Student: How does a small helical binder grip a site that mixes greasy side chains with exposed backbone and positive charges? The target is an ABC transporter substrate-binding protein from Paenibacillus.

Target sequence: MTKFGEMLGQEDAAKKAIDKFTATFTQAKDQLKGVEGTVAYAQVREKTMWLQGTKYAGHYYEPLGLKPPEQANGDGAELSLEGITKINPDYIFLGYFNYTDKSLPALADEWEKTDVWKSLKAVKANHVYKINGAVAFGYGPISRTYGVNAIVSALKK

Starting binder: SIRRFLIELKRREPGRFIDVIEMILRRTGDPGIREEIRQYLIDLAQNDPDFAEAARLFLEDLQ

This is the structural model for those sequences.
């Protein structure tokens, strides 16, 4: 009885979480209708920048009706400043990983000082958004709900 | 304590922090552990601007 009741309770909780998760993404897709162009998601660390590939961040693309840049198809890649200019996305989400101590350096902060960065289409259009990468790029429903909320907040007109 | 463990996890492995909390809450049958985590999430929601929104999402699920 106890094992059966625990199993049923876990199934109910899982179903409730899945239903809430699905509704969140469906609502976000509707709210994001009309967003055009490519969206890049990047991990920002002290000495590296990593373009999130569709293997890891695909839930922030097709389910939301958003387009990856071609370079994000698959596994993703370490980004250079030259690499991001080739991509030249319409929207950039910078997921910062210096979340335990904001005084710690982040490579994107150095990039933001350059004329190359300032020439990016997303930068000129004020479409660069800073988010907590430690949460947004997590795997569970809470992490992904946070990420969807941040994307909607940034892109919804 | 579970609170002390979570504080260190956030500092050392912040990319796993939210997912580990979710895993513990899904698996624990101990109401004491659940309440301790709930109190820590309340503290985060009030005092940690980087994790406050995620903490609020957790607290909604714990109602």
């Amino acid at each position: 009885m106890t094992k059966f009741g625990e199993m049923l309770g876990q199934e109910d909780a899982a179903k409730k979480a899945i239903d809430k998760f699905t509704a969140t993404f469906t609502q976000a897709k509707d709210q994001l209708k009309g967003v055009e162009g490519t969206v890049a998601y990047a991990q920002v660390r002290e000495k590296t920048m990593w373009l999130q590939g569709t293997k890891y961040a695909g839930h922030y693309y097709e389910p939301l009706g958003l387009k990856p840049p071609e370079q994000a198809n698959g596994d993703g890649a370490e980004l250079s400043l030259e690499g991001i200019t080739k991509i030249n996305p319409d929207y950039i989400f910078l997921g910062y990983f210096n979340y335990t101590d904001k005084s710690l350096p982040a490579l994107a902060d150095e990039w933001e000082k350059t004329d190359v960065w300032k020439s990016l289409k997303a930068v000129k259009a004020n479409h660069v958004y800073k988010i907590n990468g430690a949460v947004a790029f997590g795997y569970g429903p809470i992490s992904r709900t946070y990420g969807v909320n941040a994307i909607v907040s940034a892109l919804k007109k | 304590s579970i609170r002390r463990f979570l504080i260190e996890l956030k500092r050392r492995e912040p990319g796993r922090f939210i997912d580990v909390i979710e895993m513990i809450l899904r698996r624990t049958g101990d109401p004491g552990i659940r309440e301790e985590i709930r109190q820590y999430l309340i503290d985060l929601a009030q005092n940690d601007p980087d994790f406050a929104e995620a903490a609020r999402l957790f607290l909604e699920d714990l109602q």

Tutor: It has to cover the nonpolar surface while finding partners for the polar groups it buries. All structures and binding verdicts here are computed, not measured. Each mutant is compared with the parent sequence, the best design so far, which only an improvement replaces.

Student: Binder D50, in a loop, forms a salt bridge with target K102 and a backbone hydrogen bond to target N132. What does D50E do?

Tutor: Predicted affinity holds steady, so the parent stays. Glutamate keeps both interactions, suggesting room for either acid, while binder E22 gains contacts with target G140 and I142.

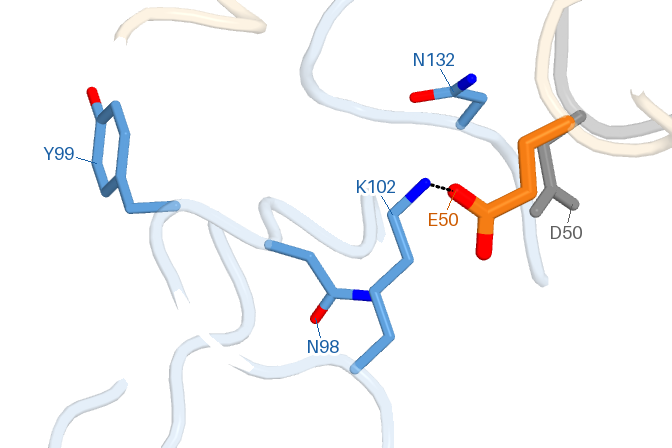
D50E near target K102 and N132, with the old side chain gray, the new one orange and target residues blue. Here and below, any dashes link polar atoms that lie close in one sampled model; a bond that most other predictions lack is treated as absent in the text.

Student: What about I18L+E53L+D61P? Binder I18, in helix 2, rests against target V135 and I142. In helix 4, E53 lies on target Y146 and D61 pairs with target K20.

Tutor: Predicted affinity falls sharply, and no reliable binding arrangement emerges. Proline removes a charge and may disrupt the helix, but the three changes cannot be separated.

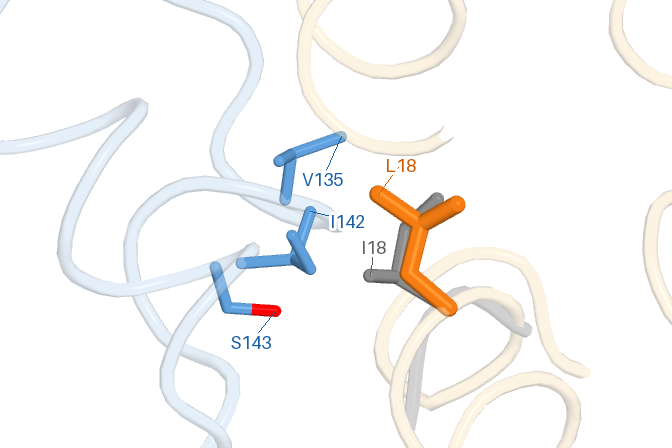
I18L overlaid on the parent's pose, by target V135, I142 and S143.

Student: Binder K10, in helix 1, only grazes target T100. How does K10V fare?

Tutor: It brings a large fall in predicted affinity and an uncertain placement. So faint a contact doesn't explain that; perhaps valine, a poor helix former, unsettles the binder itself.

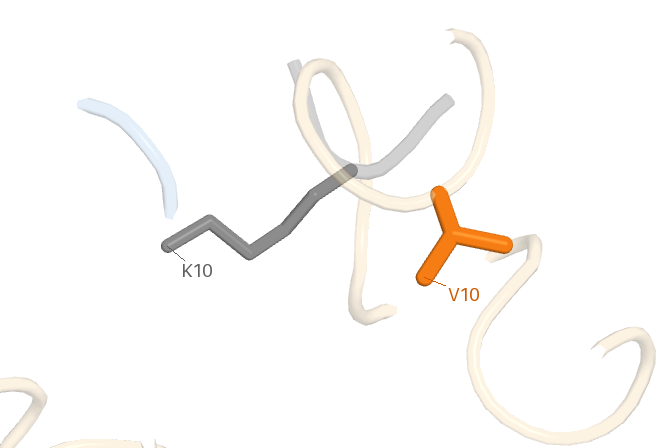
K10V overlaid on the parent's pose.

Student: And D61F, which replaces the partner of target K20 with an aromatic ring?

Tutor: Predicted affinity is essentially unchanged, and D61 stays. The ring settles against target F4, A17 and I142, so nonpolar contact may compensate for the lost salt bridge.

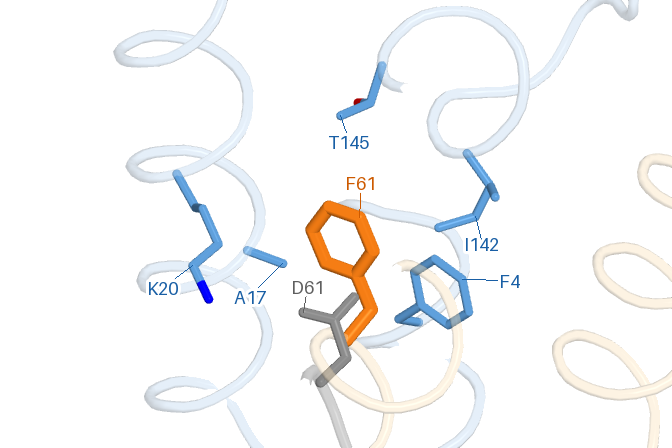
D61F among target F4, A17, K20 and I142.

Student: Binder F51, in the loop before helix 4, leans on target V135. What happens with F51P?

Tutor: Predicted affinity falls steeply, with no dependable complex. Proline both removes the ring and constrains the backbone, and either could matter.

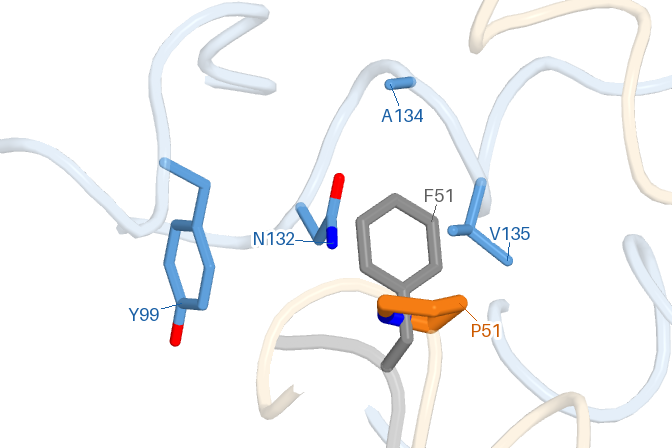
F51P near target Y99, A134 and V135.

Student: Then F51I, offering V135 a branched hydrophobic side chain?

Tutor: Again the fall in predicted affinity is large and the docking unresolved. Greasiness alone seems insufficient; the size or flat shape of phenylalanine probably counts.

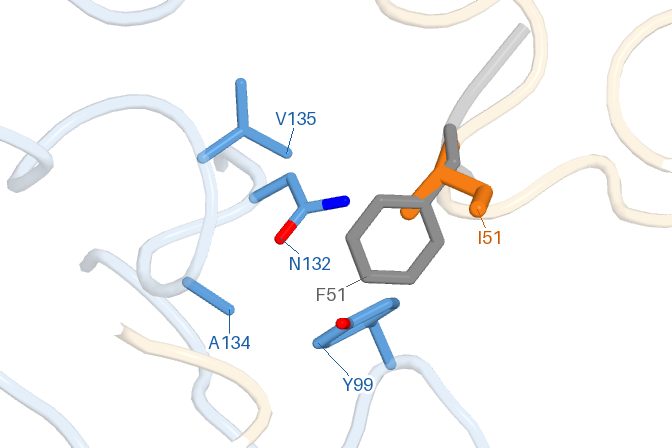
F51I near target Y99, A134 and V135.

Student: Consider E22M+D50R+E53Q. Binder E22, in helix 2, touches target P141, while D50 pairs with K102 and E53 meets Y146.

Tutor: This mutant's predicted affinity falls far, leaving its position in doubt. Arginine facing target K102 could turn attraction into repulsion, although two other acids disappear with D50.

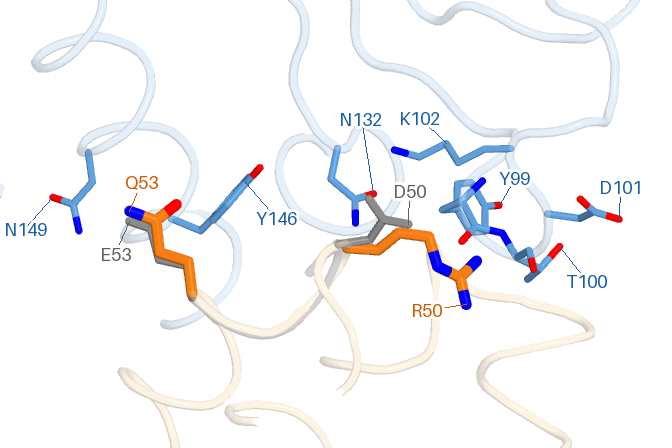
D50R+E53Q overlaid on the parent's pose, near target K102, N132 and Y146.

Student: E53Q+A54Y+L57F sits entirely in helix 4. Besides E53 on Y146, binder A54 contacts target V135, and L57 contacts target I142, T145 and Y146. What follows?

Tutor: A heavy fall in predicted affinity, with no convincing fit. Two added rings may crowd a snug surface, but E53Q could contribute too.

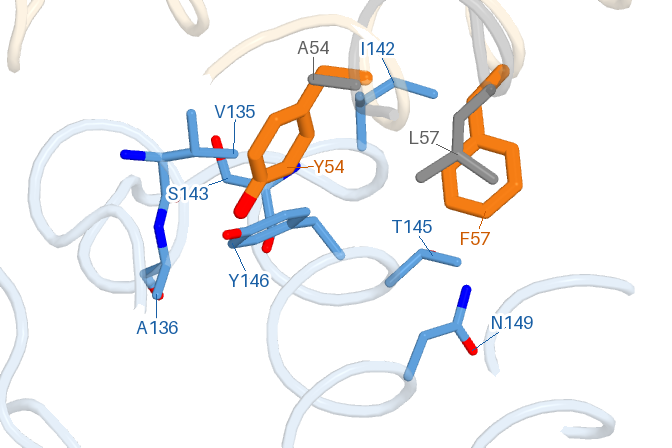
A54Y+L57F overlaid on the parent's pose, against target V135, I142, T145 and Y146.

Student: How about I18L+F51L+D61E? The old residues cover target V135 and I142 and pair with K20.

Tutor: Conservative as the changes look, predicted affinity falls drastically and the placement is unreliable. Losing the F51 ring would fit the earlier single changes, though the other two are not cleared. The starting binder remains the parent sequence.

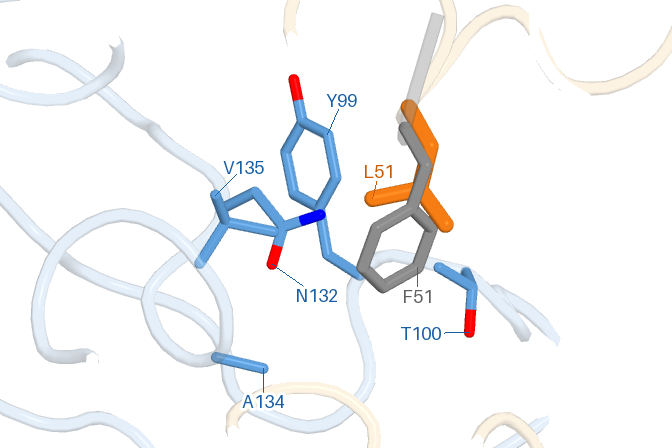
F51L near target Y99, A134 and V135.

Student: Take R11E+G15E+D19N. Binder R11, in helix 1, brushes target T100, and G15, in helix 2, brushes A134. D19 lies against target G138 and Y139 and hydrogen bonds to S143 and the backbone of Y139 and G140.

Tutor: Predicted affinity rises, and this becomes the parent sequence. E15 forms a salt bridge with target R45 and rests on F97, while binder E22 gains packing and a backbone hydrogen bond at target I142. E11 still only brushes T100, and N19 has no lasting contact. The new reach at position 15 plausibly outweighs that loss, but no change is tested alone.

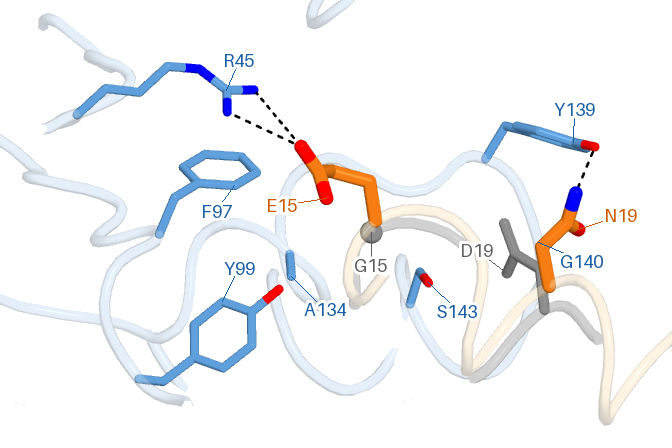
G15E+D19N with target R45, F97, Y139, G140 and S143.

Student: From that parent, what of E15W+E22N+F51L? Binder E15 engages R45 and F97, E22 lies along target G140, P141 and I142, and F51 touches target Y99 and V135.

Tutor: Predicted affinity falls a long way, and no trustworthy arrangement remains. The mutant gives up two interface acids and the F51 ring, so several causes are possible.

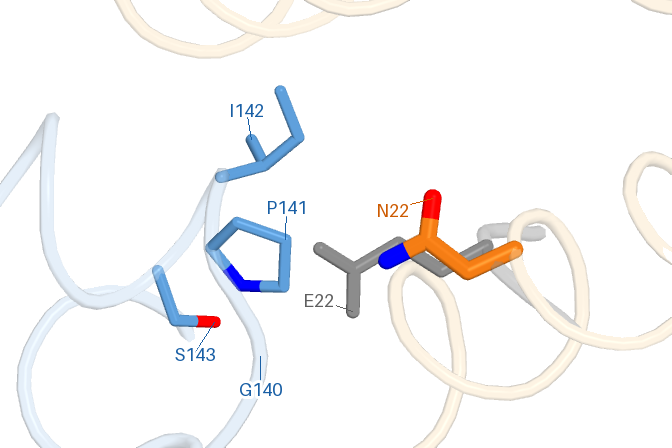
E22N overlaid on the parent's pose, beside target G140, P141 and I142.

Student: And N19D+E22D+D61E? Binder N19 has no stable partner, E22 bonds to the I142 backbone, and D61 now only skims target K20 and I142.

Tutor: Here predicted affinity rises, and all three changes carry forward. D19 recovers its hydrogen bonds to target Y139, G140 and S143, D22 touches P141, and E61 reaches K20. Binder I18 adds contact with S143, while A54 leaves V135.

A carboxylate suits backbone NH groups at the start of a helix, which may explain D19's fit, and glutamate's extra length may help at 61. The credit belongs to the set.

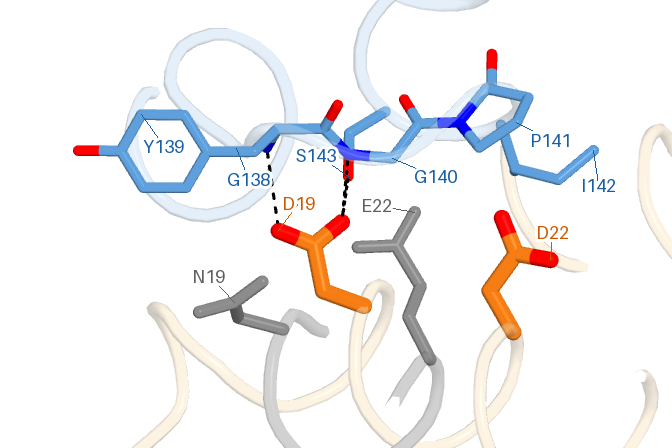
N19D+E22D beside target Y139, G140, P141, I142 and S143.

Student: Binder P14, in helix 2, hardly reaches target A134. What does P14I do?

Tutor: Predicted affinity stays level, so proline remains. Isoleucine does pack against A134, and binder A54 regains V135, but added contact evidently need not improve a design.

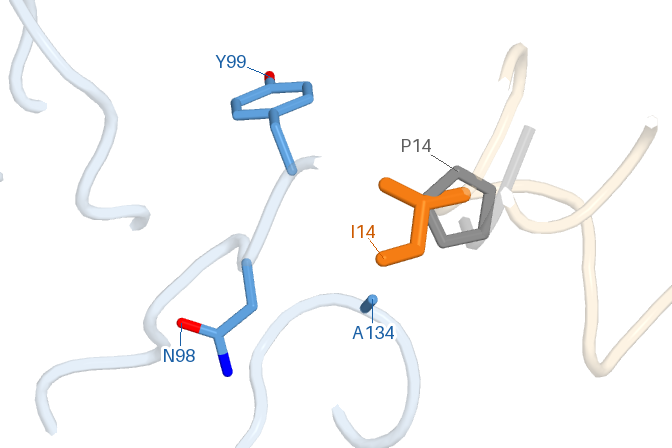
P14I near target N98, Y99 and A134.

Student: What about E15F+D22S+E53D? Those binder acids meet target R45 and F97, P141, and Y146, respectively.

Tutor: The result is a severe fall in predicted affinity, without a credible bound position. Phenylalanine cannot keep the R45 salt bridge, serine drops another charge, and aspartate shortens the reach toward Y146. Any of these might be responsible.

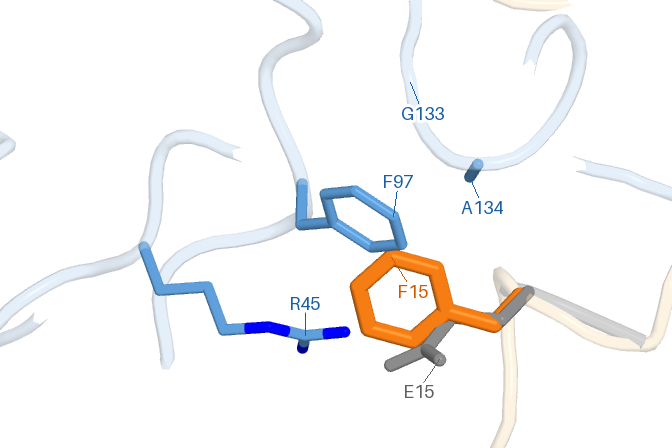
E15F overlaid on the parent's pose, near target R45, F97 and A134.

Student: Binder Q63, the C-terminal residue, has no consistent target contact. How does Q63F compare?

Tutor: Predicted affinity rises, making this the parent sequence. F63 has no consistent contact either, though binder E61 now also packs against target I142. The effect may be indirect; the contacts don't really explain it.

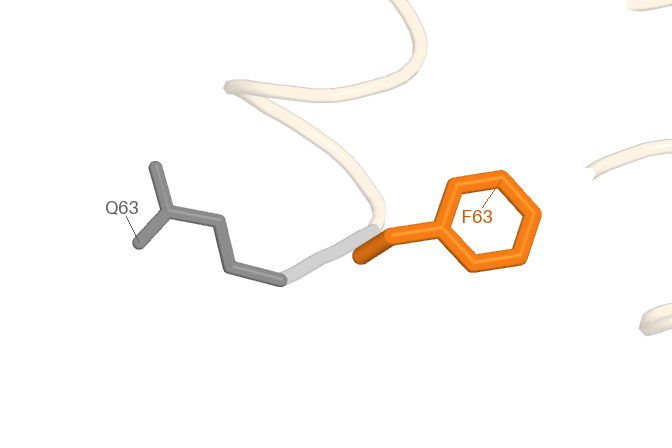
Q63F, with the previous binder overlaid on the new pose.

Student: And F51T, putting a small polar residue where the ring meets target V135?

Tutor: Predicted affinity falls, so F51 stays. Threonine keeps no steady hold on the target, consistent with this position needing a broad nonpolar surface.

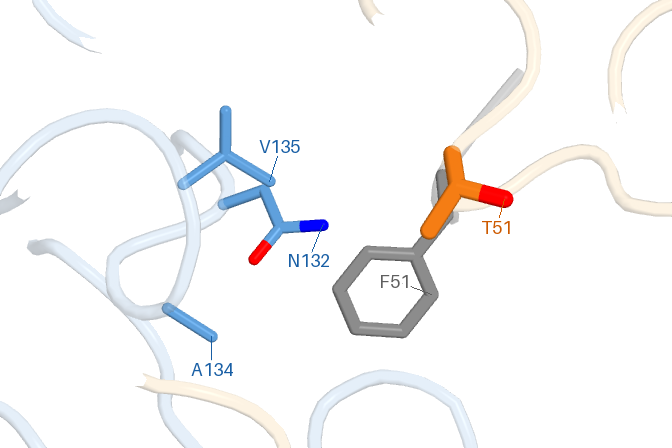
F51T near target N132, A134 and V135.

Student: Which design comes out best overall?

Tutor: The one carrying R11E+G15E+E22D+D61E+Q63F, with aspartate restored at 19. Its predicted affinity is far above the start's, and its modelled interface is confident.

Final binder: SIRRFLIELKEREPERFIDVIDMILRRTGDPGIREEIRQYLIDLAQNDPDFAEAARLFLEELF

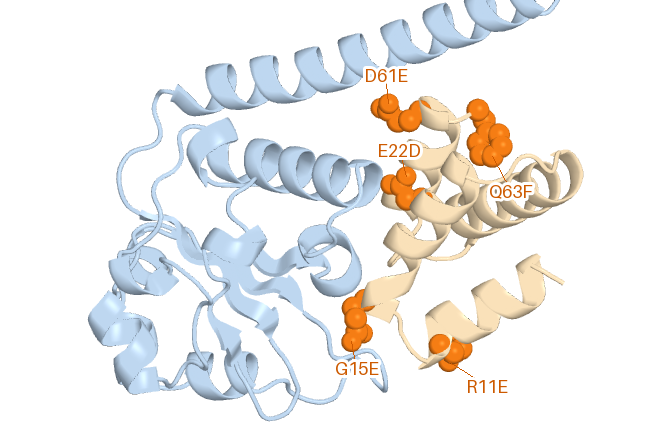
The final complex, with the target pale blue, the binder pale orange and side chains that differ from the start as orange spheres.

Student: So what does this target want from a binder?

Tutor: The predictions favor a hydrophobic center bordered by acids. Binder I18, F51, L57 and F58 cover the patch formed by target V135, I142, T145 and Y146. The evidence is clearest for phenylalanine at 51, where proline, isoleucine and threonine each lower predicted affinity.

Around that center, binder D19 bonds to target Y139, G140 and S143, D22 bonds to the I142 backbone, and E53 and R26 lie on Y146 and P141. Either acid at 50 pairs with target K102. E61 pairs with K20, although phenylalanine matches aspartate there in the starting binder. E15 rests on target F97 and A134 in the final model, where its earlier R45 salt bridge is not evident.

The predictions argue against replacing F51 or putting valine at 10, and they favor phenylalanine at 63 for unclear reasons. More tentatively, since these changes come only in combinations, they discourage a positive charge facing K102, proline in helix 4, bulky rings at 15, 54 and 57, and removing several interface acids at once.